# Swapping side chains in a minibinder against the ribonuclease P protein

The target is the protein component of ribonuclease P from Alphaproteobacteria.

Target sequence: MPARPPRLKQRREFQRVSSRGTRVARPGLVLQVLAGTEAPLRVGFTTTKKIGNAVTRNRARRRLREAARILLGEAAPAGYDLVLIGRDATATRDFRTLLGDLRGALKQAGLLKPAPVPDPVP

Starting binder sequence: MTEEERYRRNMRLLKPMILRLEAEFAEISADDSLSDHEKFLAKSRAKRRYMIGFLAEYPEITEDDYADLWIDYFNPDPAEYPIGDILQ

Backbone model:
């Protein structure tokens, strides 16, 4: 059963990741990555004001939390603070496609290991 | 100097650094000899180098001040940023 990553909770933590970290933009989200924290990986979730009303923003954040649970709930590398930012499409994008966006962003940032090589066919 | 005057001064000092960093990001993005991950790493190193240089040049500017200036420059309406629904 995958554990959920610890959460960023303080405004200063988000500001530090924004100002010092590096962005990877995908159609369904933006990933910000701050390396070198020397602690277990943590994840923060937010949106911009531009993506509609409070209901839409809350839905986007819930979907990002679920994507992070699935992809970062096991074997996540230590030493990172991440922020996932909801975009216009985050609330409505097909969820499997949203997972692909996060997977691709994590791969670009070097946070996702390659899939194991399949066993040889006899 | 009032806090508002200090803030405006600090933003004026930050702006040229950000413009140079953005130009360097553009050069990195255009470098076809780099993989996507190598571009990510190069941008990370550049951003860190520029931050360290800025804070060393202006020691009266704290890391917290820098973070506020940075966010305000890139996202001038920070009311939701960075708080989000963490506390919901």
């Amino acid at each position: 059963m995958p554990a959920r990553p610890p959460r960023l909770k303080q405004r200063r933590e988000f500001q530090r990741v924004s100002s010092r970290g590096t962005r990877v933009a995908r159609p369904g989200l933006v990933l910000q990555v701050l390396a070198g924290t020397e602690a277990p990986l943590r994840v923060g979730f937010t949106t911009t004001k531009k993506i509609g009303n409070a209901v839409t923003r809350n839905r986007a954040r819930r979907r990002l939390r679920e994507a992070a649970r699935i992809l970062l709930g096991e074997a996540a590398p230590a030493g990172y603070d991440l922020v996932l930012i909801g975009r216009d499409a985050t609330a409505t994008r097909d969820f499997r496609t949203l997972l692909g966006d996060l997977r691709g962003a994590l791969k670009q940032a070097g946070l996702l290991k390659p899939a194991p090589v399949p066993d040889p066919v006899p | 100097m009032t806090e508002e005057e200090r803030y405006r001064r600090n933003m004026r000092l930050l702006k040229p650094m950000i413009l140079r960093l953005e130009a360097e990001f553009a050069e990195i993005s255009a470098d076809d000899s780099l993989s996507d991950h190598e571009k990510f790493l190069a941008k990370s190193r550049a951003k860190r180098r520029y931050m360290i240089g800025f804070l060393a040049e202006y020691p009266e500017i704290t890391e917290d001040d820098y973070a506020d200036l940075w966010i305000d420059y890139f996202n001038p309406d920070p009311a939701e940023y960075p708080i989000g629904d963490i506390l919901q």

All structures and binding changes here come from a computational model that assesses predicted interfaces, and none is measured.

## Trial 1: W70Q

W70Q makes the design less likely to bind, by the model. Trp70, in the binder's third helix, rests against target Ser19 and hydrogen bonds to the backbone of target Ser18. With glutamine, the model finds no reliable placement for the binder. Glutamine can also donate a hydrogen bond, so the size and rigidity of the indole ring probably matter. The starting design remains the current lead.

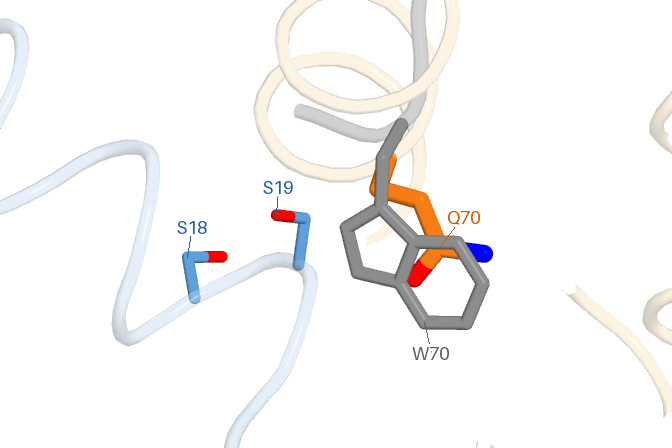
W70Q beside target Ser18 and Ser19, with the old side chain in gray, the new one in orange and the target's residues in blue. Dashes in these pictures mark polar contacts in a single prediction; the text goes by what most predictions agree on, which may be fewer bonds.

## Trial 2: Y66Q

With Y66Q, predicted affinity decreases sharply. Binder Tyr66 sits one helical turn from Trp70 and also leans on target Ser19, and the binding mode becomes uncertain once glutamine replaces it. A flexible amide is presumably a poor substitute for a broad ring, whether in covering the target or in supporting the binder's own fold. Tyr66 stays.

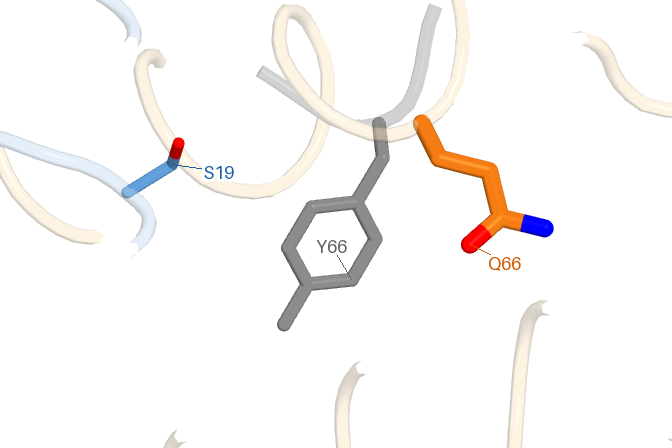
Y66Q near target Ser19, with the variant overlaid on the earlier design's pose.

## Trial 3: F40H

The F40H variant is expected to be a weaker binder. Phe40, in the binder's second helix, covers a largely nonpolar patch formed by target Thr22, Val24, Val33 and Ala109. Histidine keeps a flat ring but is smaller and more polar, which likely suits this surface less well. The variant cannot be placed with confidence, and the swap is dropped.

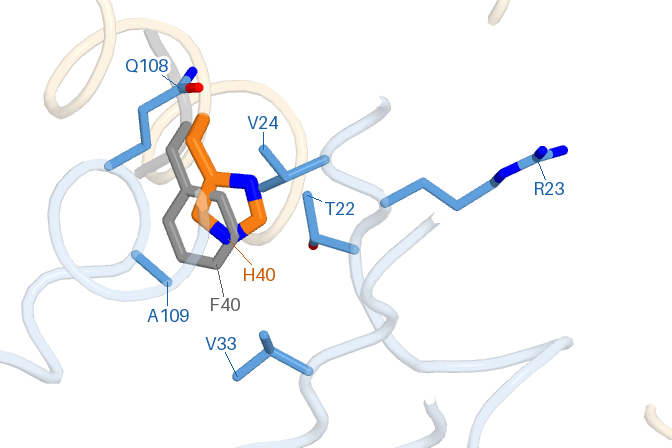
F40H overlaid on the earlier pose, among target residues including Thr22, Val24, Val33 and Ala109.

## Trial 4: Y81E

Y81E is predicted to be harmful. Tyr81 lies in the binder's C-terminal loop and only grazes target Arg11 and Thr46, yet the glutamate variant has no dependable pose. Such light contacts do not explain the loss. The current lead keeps its tyrosine.

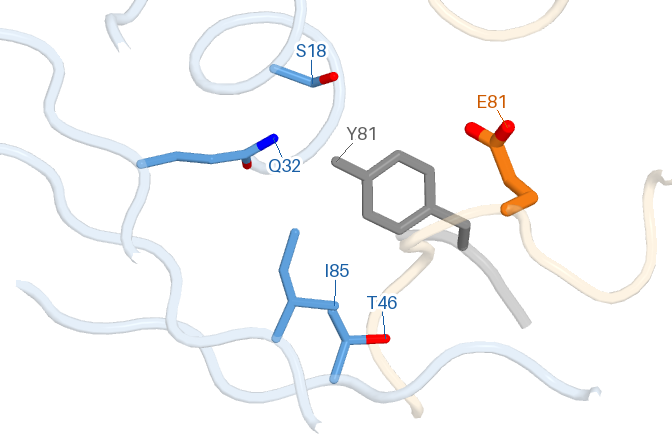
Y81E with target Ser18, Gln32, Thr46 and Ile85.

## Trial 5: A67T

Predicted affinity decreases with A67T. Ala67, in the binder's third helix, tucks against target Gln15, while the threonine variant yields no trustworthy complex to inspect. Threonine is bulkier, and its branched side chain is less comfortable in a helix, so either crowding or a less stable helix could be responsible. Alanine is retained.

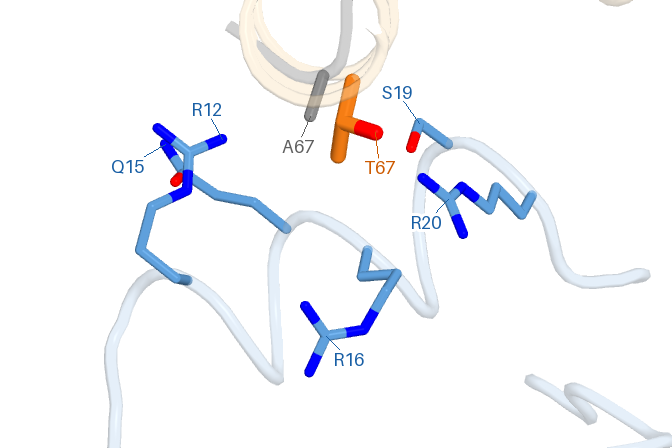
A67T laid onto the earlier pose, with target Arg12, Gln15, Arg16, Ser19 and Arg20.

## Trial 6: K47D

After K47D, the design is less likely to bind, by the model. Lys47 reaches from the binder's second helix along target Ser19, Arg20 and Gly21, and hydrogen bonds to the target backbone at Ser18, Ser19 and Gly21. Backbone carbonyls at the end of a helix are good partners for an ammonium group. Aspartate is short, negative and unable to donate those bonds, which may be why the model no longer settles on a pose. Lys47 stays.

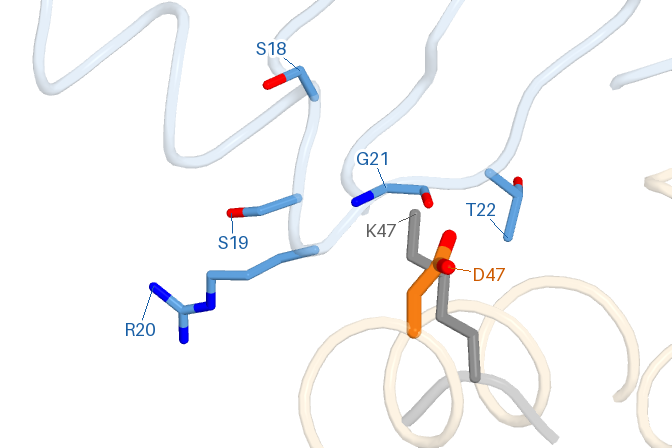
K47D alongside the target stretch from Ser18 to Thr22.

## Trial 7: M51R

With M51R, predicted affinity increases sharply. Met51, in the binder's second helix, lies against target Arg20. Arginine keeps that contact while bringing its own positive charge close. Like charges usually repel, but the flat guanidinium groups of arginines can stack, which might make the pairing acceptable. The contacts alone do not account for so large a gain. This variant becomes the current lead.

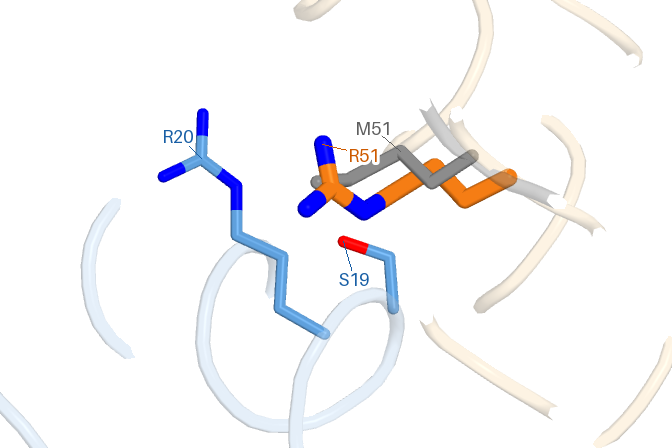
M51R next to target Ser19 and Arg20.

## Trial 8: R51D

The R51D variant is expected to be a much weaker binder than the current lead. On charge alone, aspartate should suit target Arg20, but the model cannot place this variant reliably. Methionine and arginine at binder position 51 both lie against Arg20, and aspartate may be too short to do so. Reach seems to count for more here than opposite charge, and Arg51 is kept.

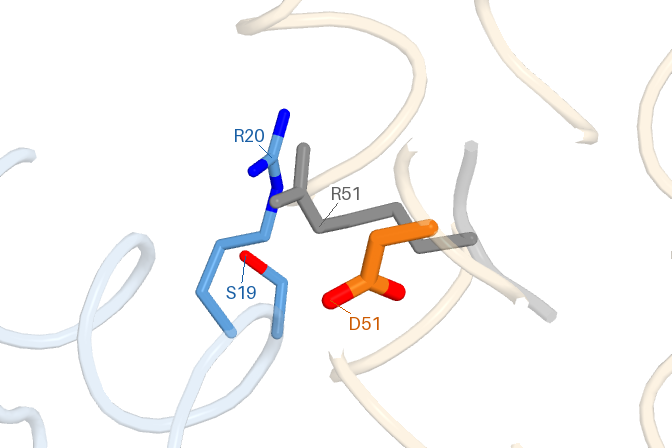
R51D next to target Ser19 and Arg20.

## Trial 9: D68R

D68R makes the design far more likely to bind, by the model. In the current lead, Asp68 on the third helix hydrogen bonds to target Gln15, whereas arginine only brushes that residue. The new contacts appear in the binder's C-terminal loop. Its Tyr81 now hydrogen bonds to target Gln15, and its Ile83 and Asp85 form backbone-to-backbone hydrogen bonds with target Thr47 and Phe45, respectively.

The benefit may therefore be indirect, with the swap letting the loop settle differently. D68R joins M51R in the current lead.

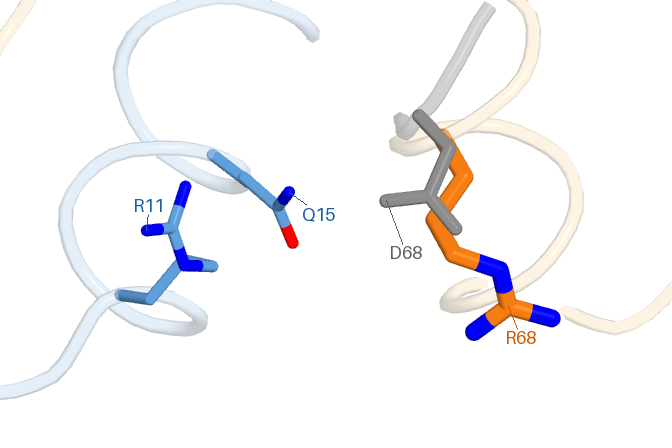
D68R with target Arg11 and Gln15.

## Trial 10: D36T

D36T is predicted to be harmless, though it brings no clear gain. Asp36, near the start of the binder's second helix, touches target Gln108, and threonine does the same. This contact apparently does not need a negative charge. The current lead stays as it is, with Asp36.

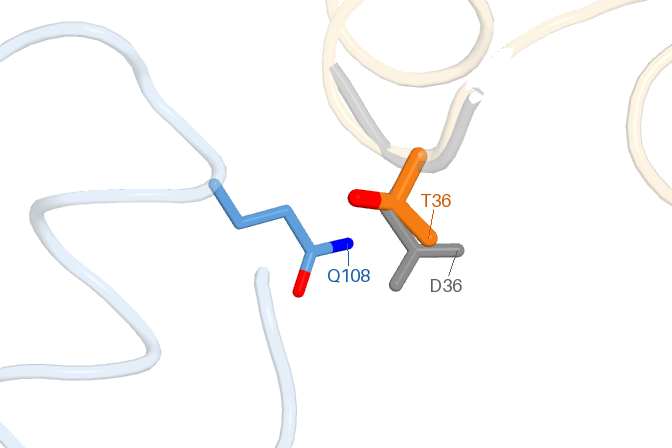
D36T beside target Gln108.

## Trial 11: F40L

F40L is predicted to be very harmful. Leucine still meets target Thr22, Val24 and Ala109, but it loses phenylalanine's contact with target Val33. The neighboring hydrogen bond from binder Ser44 to target Thr22 also disappears. Taken with the histidine variant, this suggests that the patch needs a side chain that is both nonpolar and large enough to span it. Phe40 is retained.

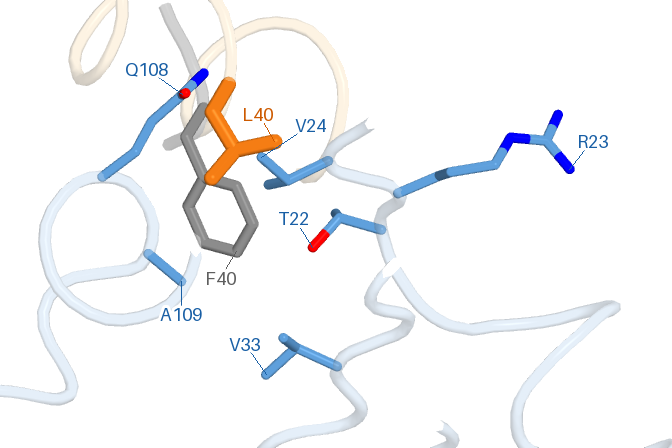
F40L facing target Thr22, Arg23, Val24, Val33, Gln108 and Ala109.

## Trial 12: Y81R

Predicted affinity is about unchanged by Y81R. The binder's loop gives up the hydrogen bond from Tyr81 to target Gln15, and the arginine makes only glancing contact with target Thr48. A salt bridge between binder Glu80 and target Lys50 goes too. Both interactions seem dispensable, but with no gain the swap is not carried forward.

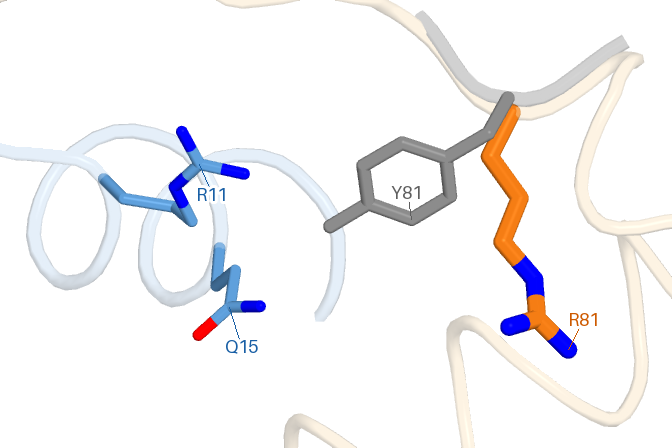
Y81R with target Arg11 and Gln15.

## Trial 13: Y81W

The Y81W variant is about as likely to bind as the current lead, by the model. Tryptophan also gives up the hydrogen bond to target Gln15, and just skims target Thr47, Thr48 and Lys49. Since very different side chains lose that bond at no evident cost, it is unlikely to explain the benefit of D68R by itself. Binder Tyr81 stays.

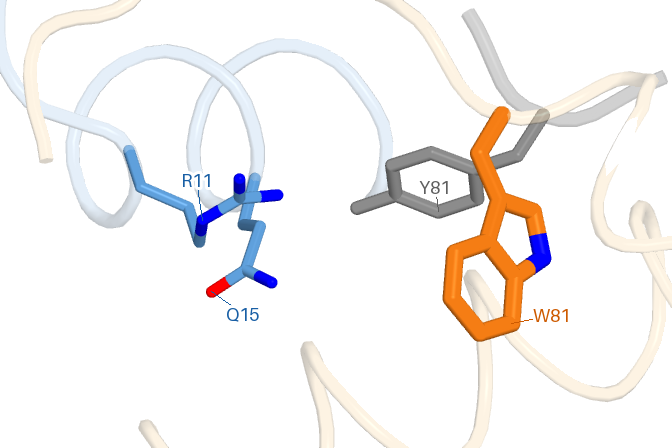
Y81W with target Arg11 and Gln15.

## Trial 14: W70E

W70E produces a large decrease in predicted affinity. It removes the indole that covers target Ser19 and hydrogen bonds to the backbone of target Ser18, and no convincing pose remains. Glutamate offers neither a ring nor a side-chain donor. The glutamine swap points the same way, although it is made in a different design, so the sizes of the losses are not directly comparable. The binder keeps Trp70.

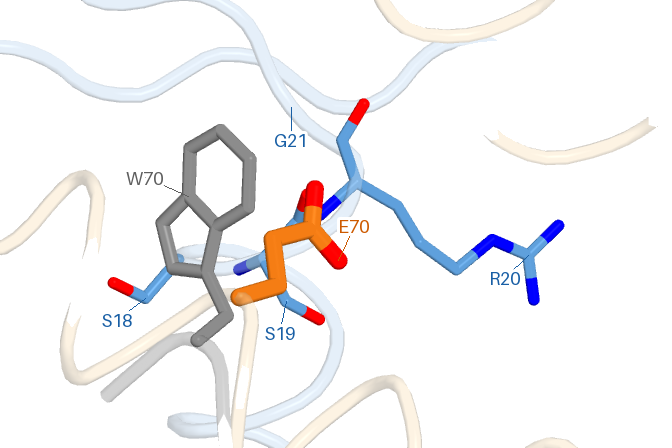
W70E superimposed on the earlier pose, with target Ser18, Ser19, Arg20 and Gly21.

## Trial 15: D85N

D85N leaves predicted affinity roughly where it is. In the binder's loop, Asp85 forms a salt bridge with target Arg7 as well as its backbone hydrogen bond to target Phe45, while asparagine holds no lasting contact with the target. Exposed interactions on a flexible tail may contribute less than their appearance suggests. The swap is not adopted.

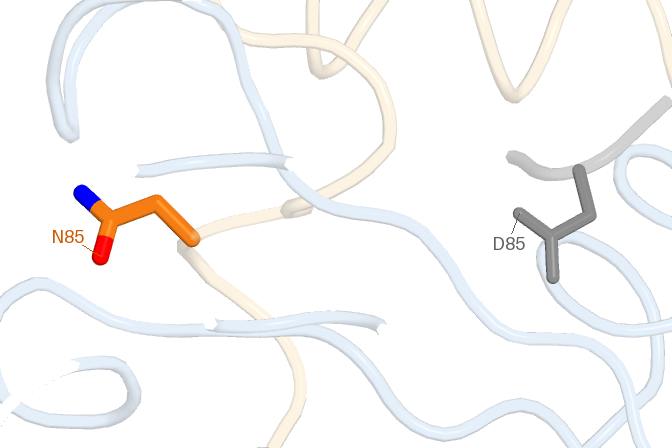
D85N with the old binder laid onto the new pose and no target residue close enough to be drawn.

## Trial 16: P78Q

The P78Q variant is expected to be a stronger binder. Pro78, in the binder's loop, has no consistent contact with the target, whereas glutamine rests against target Lys49. The pose also shifts: binder Glu80 loses its salt bridge to target Lys50, binder Tyr81 its hydrogen bond to target Gln15, and binder Pro82 its contact with target Thr46.

The gain could come from the new contact, from releasing proline's constraint on the backbone, or from the shift itself, and this trial cannot separate them. P78Q is carried forward.

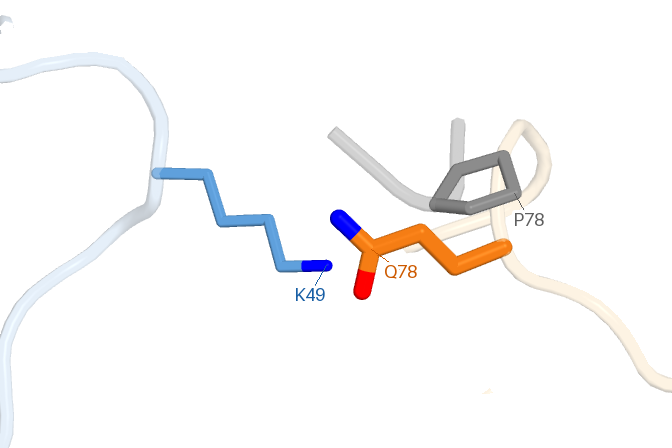
P78Q beside target Lys49.

## The final design and what the target wants

The best design in the series carries M51R, D68R and P78Q. It is expected to be a much stronger binder than the start, and its interface is predicted with confidence.

Final binder sequence: MTEEERYRRNMRLLKPMILRLEAEFAEISADDSLSDHEKFLAKSRAKRRYRIGFLAEYPEITEDDYARLWIDYFNPDQAEYPIGDILQ

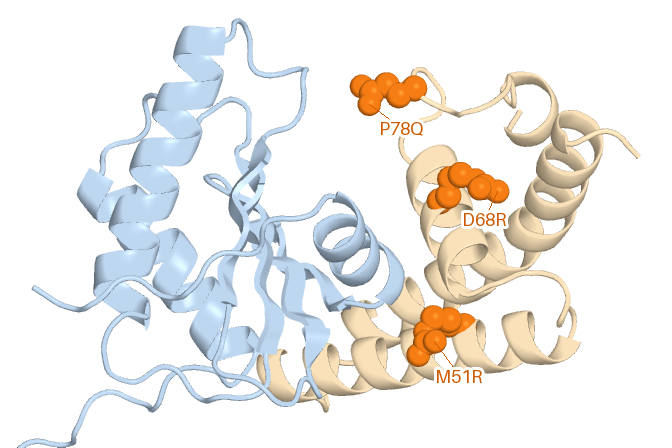
The whole final complex, with the target in pale blue, the binder in pale orange and the side chains that differ from the start as orange spheres.

The predictions favor an interface carried by the binder's second and third helices. On the second, Phe40 supplies a large nonpolar ring for the target patch around Val24 and Val33, and Lys47 supplies a long, positive hydrogen bond donor for the target backbone from Ser18 to Gly21. Binder position 51 appears to need a long side chain against target Arg20, with arginine the best of those tried. Binder His37 and Ser44 add hydrogen bonds to target Gln108 and Thr22, though no swap tests them directly.

On the binder's third helix, the predictions favor tryptophan at 70 over target Ser18 and Ser19. They also prefer tyrosine at 66, a small alanine at 67 and arginine at 68, even though these are not among the final design's steady contacts. In the binder's loop, glutamine is preferred to proline at 78, while the polar contacts of Glu80, Tyr81 and Asp85 appear optional.

By the model, the things to avoid are smaller or more polar replacements for the binder's aromatics at 40, 66 and 70, and threonine at 67. Adding acids just because the target is rich in arginine is also disfavored: aspartate at binder position 47 or 51 and glutamate at 70 or 81 all lower predicted affinity.